Sequence substitutions in a nanobody designed against an RNA polymerase alpha subunit C-terminal domain-containing protein

The target was an RNA polymerase alpha subunit C-terminal domain-containing protein from Chitinophagaceae.

Target sequence, possibly a single domain: MDRYAPDIIHIQRSIAHFDLKKCQALAGWLAGHIQAMEIDKQLYKVSIEQLNLSTRALHVLRYNDIITIGQLLKKAVNWDDIKVLKGAGEKVLNEIKQKVDELRQTQ

Starting nanobody, numbered sequentially along the chain: QVQLQESGGGLVQAGGSLRLSCAASGSSISRYYMGWYRQAPGKQRELVAVIIIGVTSDADSVKGRFTISRDNAKNTVYLQMDSLRPEDTAVYYCNALPRLNPAENYWGQGTQVTVSS

The two are predicted to dock like this:
Amino acid sequence: MDRYAPDIIHIQRSIAHFDLKKCQALAGWLAGHIQAMEIDKQLYKVSIEQLNLSTRALHVLRYNDIITIGQLLKKAVNWDDIKVLKGAGEKVLNEIKQKVDELRQTQ
Amino acid sequence: QVQLQESGGGLVQAGGSLRLSCAASGSSISRYYMGWYRQAPGKQRELVAVIIIGVTSDADSVKGRFTISRDNAKNTVYLQMDSLRPEDTAVYYCNALPRLNPAENYWGQGTQVTVSS
């Protein structure tokens, strides 16, 4: 049966004896977690123009095919990939780094 | 903990506008996904618009007609609803969802919006 992955089965076994109160608490946490994932999915589609970046920084990002917040954050997973953006000087890179850090500080 | 109080709902004719407010107390709204959701009779609650750190997104069902905004000094979030349609009739809820601890998800009591033809 391919209904559940092994990690899901492990979780199910771990919680099988929870009382109702624990189950309700876990369900609440999971609902909020899923909600946050859906919100992040919406925000990742948003244009980088909403980031209030300088015209120069926006131009650099667009030149490198980064036009959405999701694309920017994906590229910024490894900061070395941002450092090599074509057309980016130190001032632009620092601006981009500051904005990425602002977006991530919600964690 | 944050407490949320919605206001601004009411009855409005199709094509009209309303502005909803969500006043927060107990914690800064800057630490949350702040959003507006709605629930019509017989339907599931759905996301209408969300704002975090000045970045906003509206749902496809209301695209271009609703605008979420915030005033951090007043600790308040707004939903400007324009070009209202009868299908926008619902209870509108303000929501504060911390990204690090979703179990502290907070909801207002809701405000009724009724759009007549």
């Amino acid at each position: 049966m391919d209904r559940y992955a092994p990690d899901i089965i492990h979780i199910q076994r771990s919680i099988a004896h929870f009382d109702l109160k624990k189950c309700q608490a876990l369900a609440g946490w999971l609902a909020g977690h899923i909600q946050a994932m859906e919100i992040d999915k919406q925000l990742y589609k948003v244009s980088i123009e909403q980031l209030n970046l300088s015209t120069r920084a926006l131009h650099v990002l667009r030149y490198n095919d980064i036009i959405t917040i999701g694309q920017l954050l994906k590229k910024a997973v490894n900061w070395d990939d941002i450092k090599v953006l074509k057309g980016a000087g130190e001032k632009v890179l620092n601006e981009i780094k500051q904005k990425v850090d602002e977006l991530r500080q919600t964690q | 903990q944050v407490q949320l109080q919605e206001s601004g709902g009411g009855l409005v004719q199709a094509g009209g506008s309303l502005r909803l407010s969500c006043a927060a107390s107990g914690s800064s709204i800057s630490r949350y996904y702040m959003g507006w959701y709605r629930q019509a009779p017989g339907k599931q609650r759905e996301l209408v618009a969300v704002i975090i750190i000045g970045v906003t997104s509206d749902a496809d069902s209301v695209k271009g007609r609703f605008t979420i905004s915030r005033d951090n000094a007043k600790n308040t979030v707004y939903l400007q609803m324009d070009s209202l349609r009868p299908e926008d009739t619902a209870v509108y809820y303000c929501n504060a969802l911390p990204r690090l601890n979703p179990a502290e998800n907070y909801w207002g009591q809701g405000t009724q919006v009724t759009v007549s033809s």

No structure or outcome was measured; each mutant's effect was inferred from a computed assessment of its predicted interface.

(1) T56R with R99A left predicted binding essentially unchanged, and the starting nanobody remained the template. In the binder's CDR2, the Thr56 backbone had hydrogen-bonded to target Gln50, whereas Arg56 only grazed target Val46 and Gln50. In CDR3, Ala99 packed against target Gln105 in place of the salt bridge from Arg99 to target Asp40. Neither polar interaction appeared indispensable.

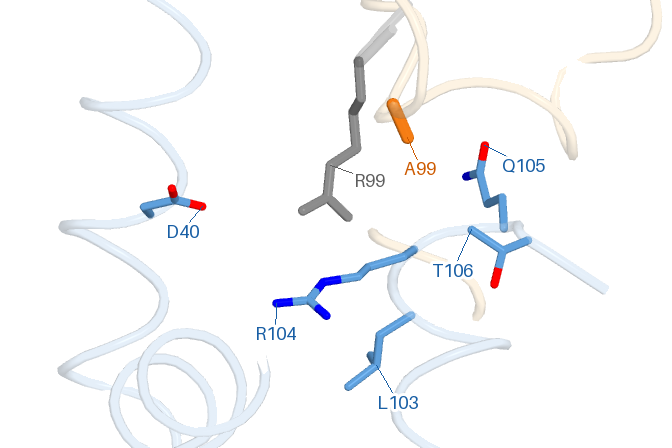
R99A with target Asp40 and Gln105, showing the old side chain in gray, the new one in orange and target residues in blue. Throughout, dashed lines are the polar contacts of just the one model drawn; the text goes by what most predictions agree on, which may be fewer bonds.

(2) The mutant Y33F, N101D, N105S had reduced predicted binding and was discarded. In the template, CDR1 Tyr33 hydrogen-bonded to target Asp40 and CDR3 Asn105 to target Gln35, while binder Asn101 had no stable partner. Phenylalanine lacks the tyrosine hydroxyl and serine is shorter than asparagine, so either bond could have suffered, but the mutant could not be placed reliably on the target.

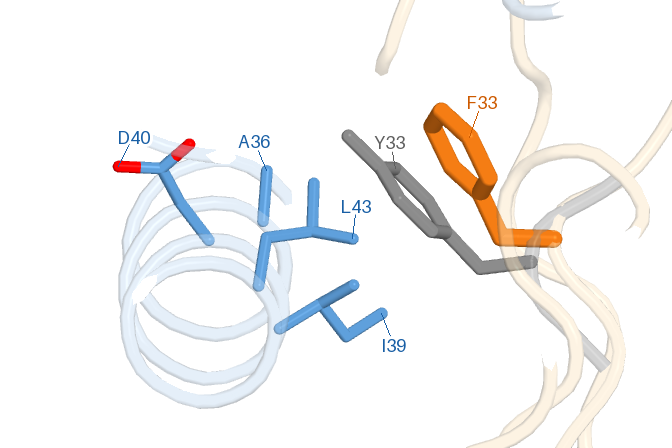
Y33F beside target Ala36, Ile39, Asp40 and Leu43.

(3) Combining I52D with N101M reduced predicted binding, and the template was kept. CDR2 Ile52 had lightly touched target Leu43 and Thr106. A carboxylate near the nonpolar leucine may have been unfavorable, although the uncertain complex and the accompanying CDR3 substitution left the cause open.

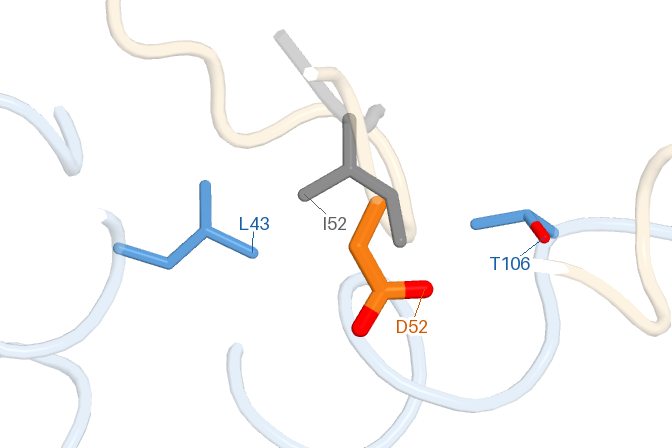
I52D with target Leu43 and Thr106.

(4) With Y33F and L100R, predicted binding was reduced, and neither was retained. Binder Tyr33 had rested against target Ile39 and Leu43 while bonding to Asp40, whereas CDR3 Leu100 scarcely reached target Gln107. No dependable binding mode emerged, but a second decline involving Y33F cast suspicion on the missing hydroxyl.

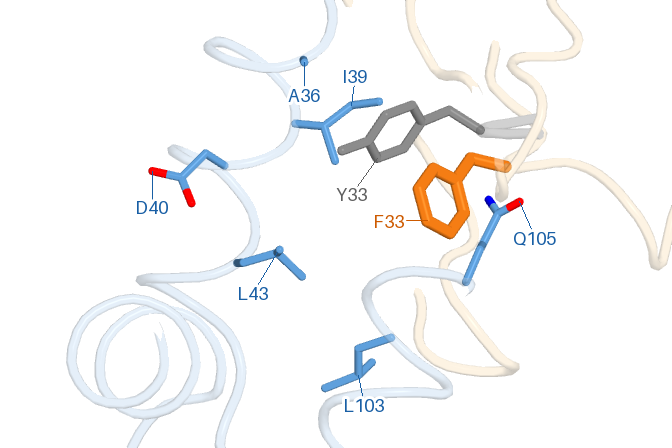
Y33F among target Ile39, Asp40, Leu43 and Leu103.

(5) Y33W, R99K and P102A together reduced predicted binding and were set aside. Binder Trp33 kept contact with target Ile39 but lost Leu43 and the hydrogen bond to Asp40. Lys99, though still positive, lay against target Thr106 instead of pairing with Asp40, and CDR3 Ala102 only brushed target Gly32 and His33, where proline had packed. The loss of polar bonds to Asp40 and the looser fit could each have contributed.

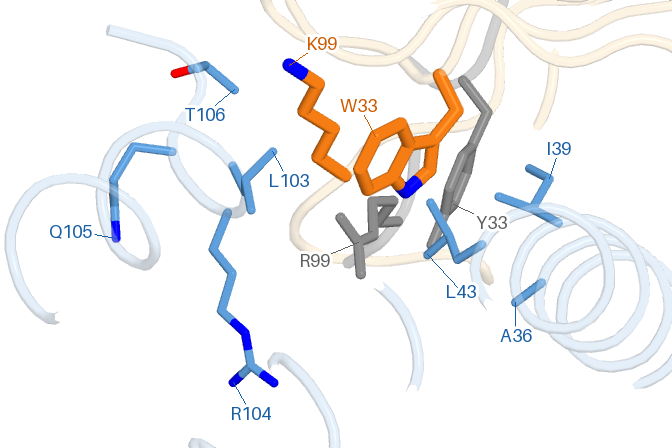
R99K and Y33W with target Ile39, Leu43 and Thr106.

(6) Introducing V55S and L97R greatly reduced predicted binding, so the template stood. CDR2 Val55 had packed against target Val46 and Ile69, and CDR3 Leu97 against the target helix at Gly32, Gln35 and Ala36. The mutant's orientation was uncertain, but a small polar serine and a long charged arginine were plausibly poor matches for these largely nonpolar surfaces.

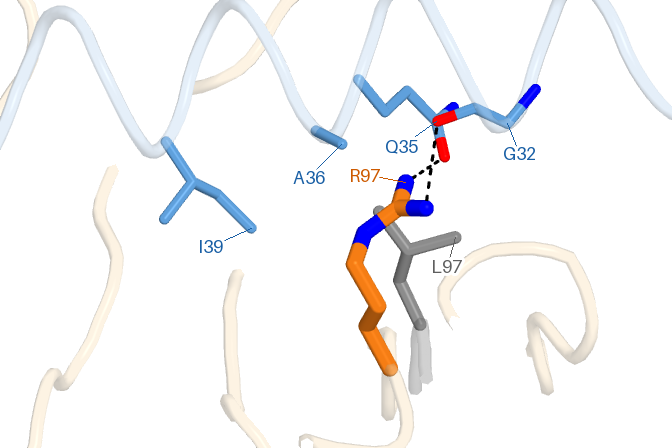
L97R with target Gly32, Gln35, Ala36 and Ile39.

(7) The I53V, D58T mutant showed about the same predicted binding and was not adopted. In CDR2, Val53 kept isoleucine's contact with target Glu102 and exchanged Thr106 for Leu103, while Thr58, like the aspartate before it, only skimmed target Gln42. Binder position 53 seemed to tolerate a smaller aliphatic side chain.

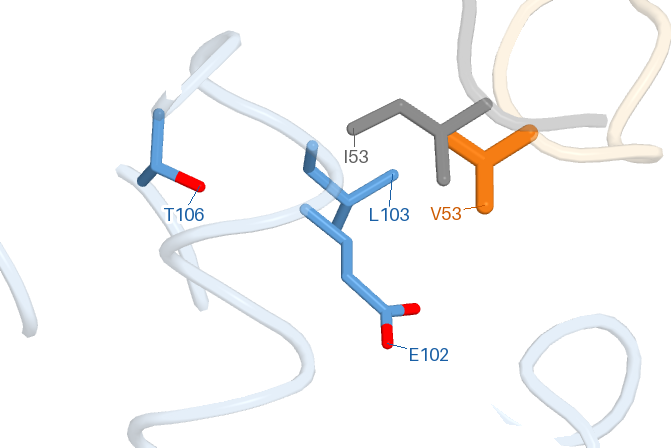
I53V with target Glu102, Leu103 and Thr106.

(8) V55Y alone reduced predicted binding and was rejected. Binder Val55 had fitted against target Val46 and Ile69, whereas the tyrosine mutant yielded no trustworthy arrangement. This hydrophobic patch probably suited a compact aliphatic group better than a large aromatic ring, a reading also compatible with the serine in mutant 6.

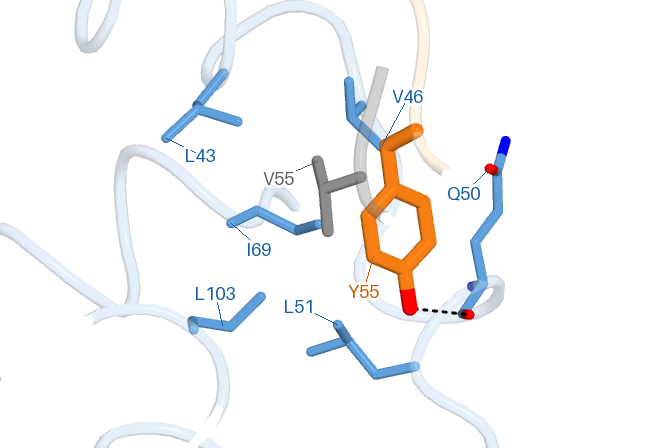
V55Y near target Val46, Gln50, Leu51 and Ile69.

(9) Pairing I52F with L97T reduced predicted binding, leaving the template in place. Phenylalanine added bulk where binder Ile52 had just reached target Leu43 and Thr106, and threonine offered less nonpolar surface than Leu97 to target Gly32, Gln35 and Ala36. Either might have been responsible, as the modelled complex was too uncertain to show new contacts.

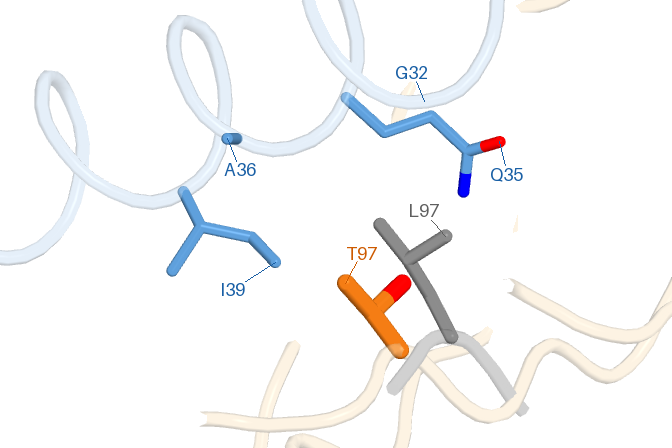
L97T beside target Gly32, Gln35, Ala36 and Ile39.

(10) S28T with I53L improved predicted binding, and this mutant became the template. CDR1 position 28 had no consistent target contact before or after. Binder Leu53 still packed against target Glu102 but no longer against Thr106, and binder Ser57 lost its packing on target Gln42. These contacts did not explain the gain, which could not be assigned to either substitution.

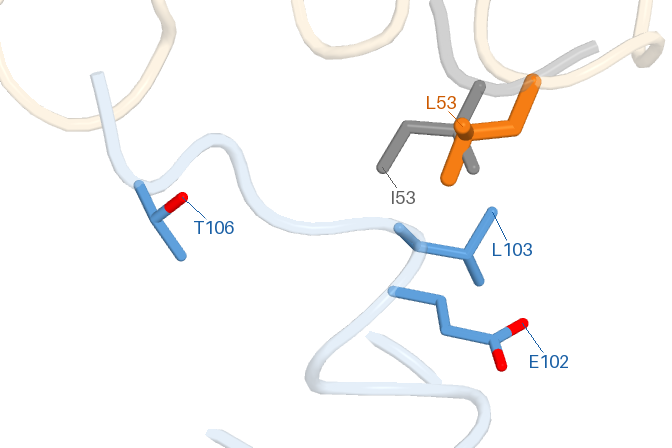
I53L with target Glu102, Leu103 and Thr106.

(11) After Y32H, predicted binding was effectively unchanged, and tyrosine was retained. Neither side chain at this CDR1 position engaged the target steadily, which probably accounted for the tolerance. Binder Leu97 lost its contact with target Gly32 at no evident cost.

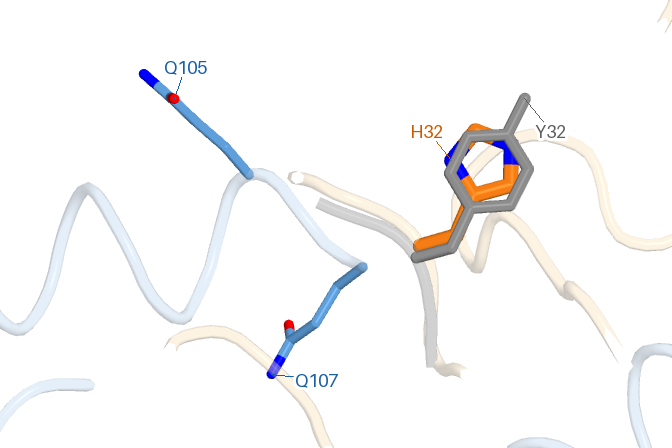
Y32H with target Gln105 and Gln107.

(12) Y33F combined with P102I sharply reduced predicted binding and was dropped. Binder Ile102 preserved proline's contacts with target Trp29, Gly32 and His33. Phe33, however, kept only target Ile39, losing Ala36 and the hydrogen bond to Asp40, and a new bond from binder Ser57 to target Gln42 did not compensate. This again implicated the hydroxyl, although removing proline might also have loosened CDR3.

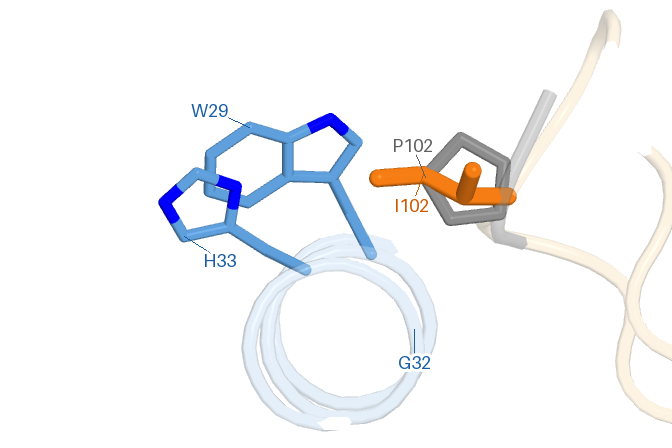
P102I with target Trp29, Gly32 and His33.

(13) The single substitution S57A improved predicted binding and was carried forward. CDR2 Ser57 had made only glancing contact with target Gln42 and Val46, whereas Ala57 packed against Gln42 and Leu43. Removing the hydroxyl probably let this position settle against the helix without burying a polar group. The gain came despite loss of the contact between binder Leu97 and target Gly32.

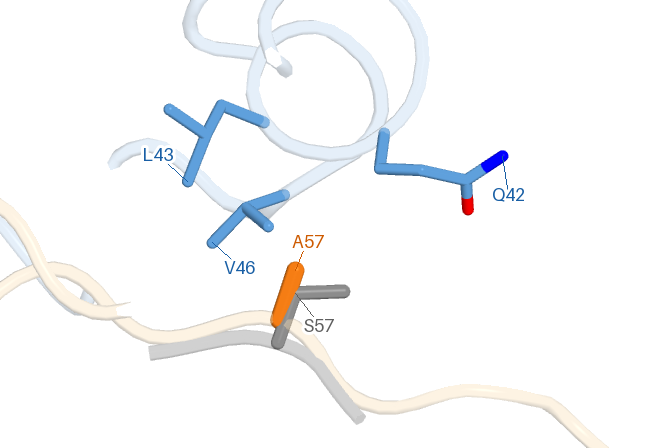
S57A with target Gln42, Leu43 and Val46.

(14) With I52S and P98N, predicted binding improved, and both entered the template. Binder Ser52 hydrogen-bonded to target Thr106, replacing isoleucine's packing on Leu43. CDR3 position 98 had no lasting target contact as either residue, but neighboring Leu97 regained target Gly32. The benefit could have come from the new bond, from altered loop geometry, or from both.

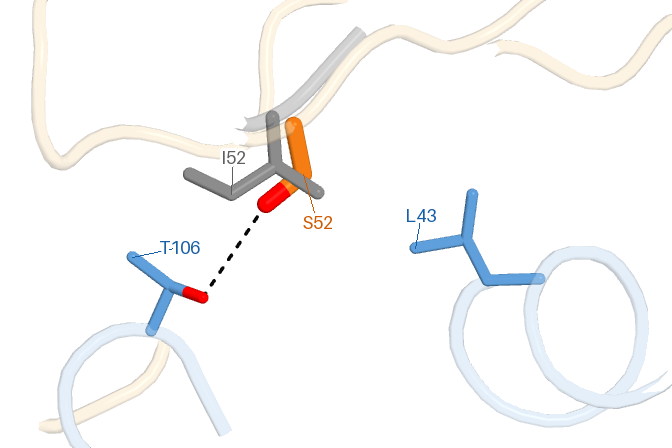
I52S with target Leu43 and Thr106.

(15) The Y33F, A103P mutant had reduced predicted binding and was not kept. CDR3 Pro103 lay against target Trp29 as alanine had. Binder Tyr33 had contacted target Ala36, Ile39 and Leu43 and bonded to Asp40, but Phe33 retained only Ile39, and binder Leu97 and Pro102 also lost packing. New interactions, including a salt bridge from binder Asp60 to target Lys45, apparently failed to offset these losses.

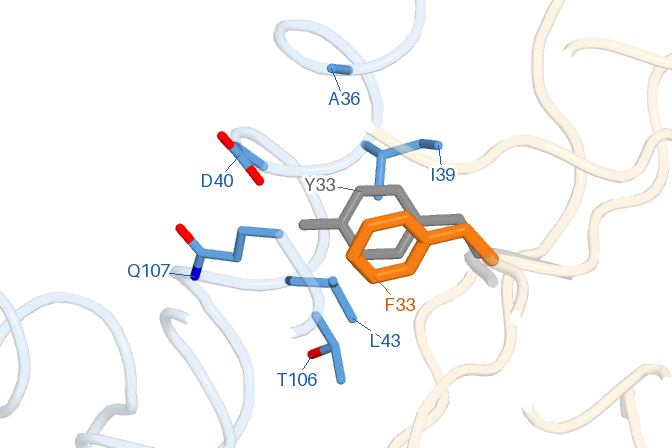
Y33F with target Ala36, Ile39, Asp40 and Leu43.

(16) S52V made no appreciable difference to predicted binding, so serine stayed. Binder Val52 packed against target Leu43 and Thr106 instead of hydrogen-bonding to Thr106. Compact nonpolar packing thus seemed able to stand in for that bond.

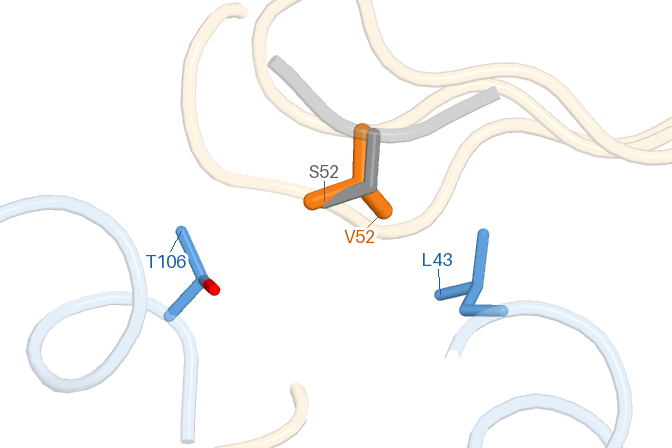
S52V with target Leu43 and Thr106.

(17) Together, L97E, R99L and N105T reduced predicted binding severely, and the template was retained. In the binder, Leu97 had covered target Gly32, Gln35 and Ala36, Arg99 had paired with target Asp40, and Asn105 had bonded to target Gln35. The mutant could not be positioned with confidence. A charge on leucine's packing site was a plausible cause, in line with mutant 6, but was not tested separately.

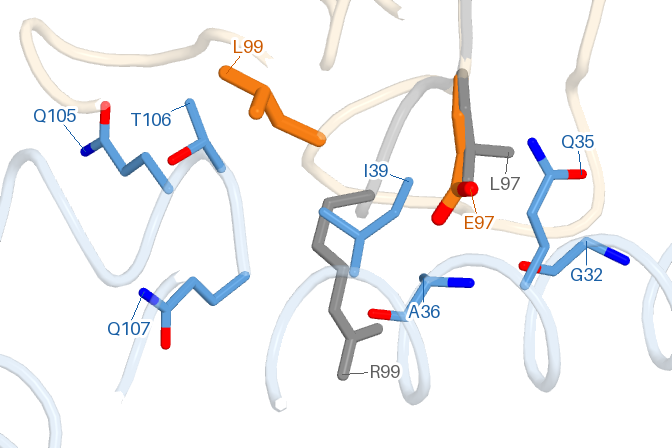
L97E and R99L laid onto the template's pose, with target Gly32, Gln35, Ala36 and Gln107.

(18) S52N, G54T and R99Q improved predicted binding, making this mutant the template. Binder Asn52 hydrogen-bonded to the backbone of target Leu103 in place of serine's bond to Thr106. Binder Thr54 bonded to the backbone of target Gln50, which glycine had hardly touched. Binder Gln99 gave up arginine's salt bridge to target Asp40 and packing on Ala36 and Gln107, instead bonding to the Leu103 backbone and resting against Arg104. Neutral polar groups appeared to suit these main-chain sites, though no substitution could be credited individually.

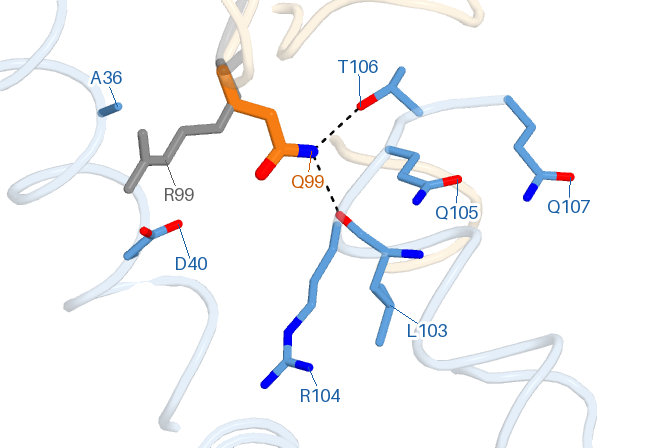
R99Q with target Asp40, Leu103 and Arg104.

Mutant 18 was the best design overall, with a confidently modelled interface and greatly improved predicted binding relative to the start. It carried S28T, I52N, I53L, G54T, S57A, P98N and R99Q.

Final sequence: QVQLQESGGGLVQAGGSLRLSCAASGSTISRYYMGWYRQAPGKQRELVAVINLTVTADADSVKGRFTISRDNAKNTVYLQMDSLRPEDTAVYYCNALNQLNPAENYWGQGTQVTVSS

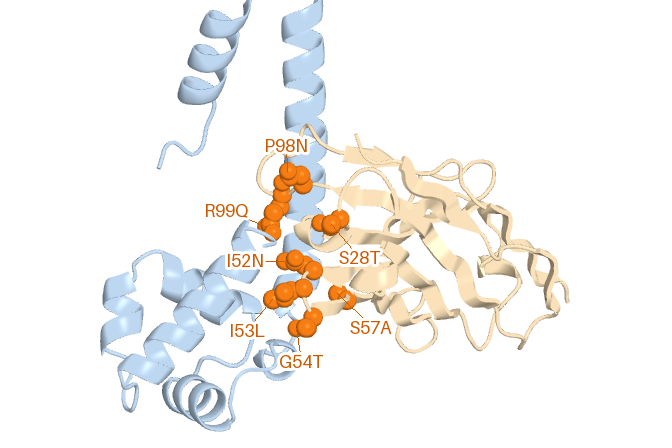
The final complex, with the target in pale blue, the binder in pale orange and side chains that differ from the start as orange spheres.

The predictions favored a binder that covered the target's helical surface from Trp29 to Leu43 with nonpolar packing and well-placed hydrogen bonds. Binder Tyr33 combined ring packing with a bond to target Asp40, while binder Tyr37, Asn95 and Asn105 bonded to target Gln35. The binder's Val50, Leu97, Pro102 and Ala103 supplied nonpolar surface, and alanine was preferred to serine at position 57. Beyond this surface, the preferred binder had aliphatic Val55 against target Val46 and Ile69, and Leu53 against target Glu102 and Leu103. Neutral polar side chains at binder positions 52, 54 and 99 reached the target backbone, although valine had matched serine at 52, and a salt bridge from 99 was not required.

The predictions disfavored tyrosine at binder position 55. They also disfavored mutants with phenylalanine or tryptophan at 33, aspartate or phenylalanine at 52, serine at 55, or charged or polar residues at 97, although each of these was seen only alongside other substitutions.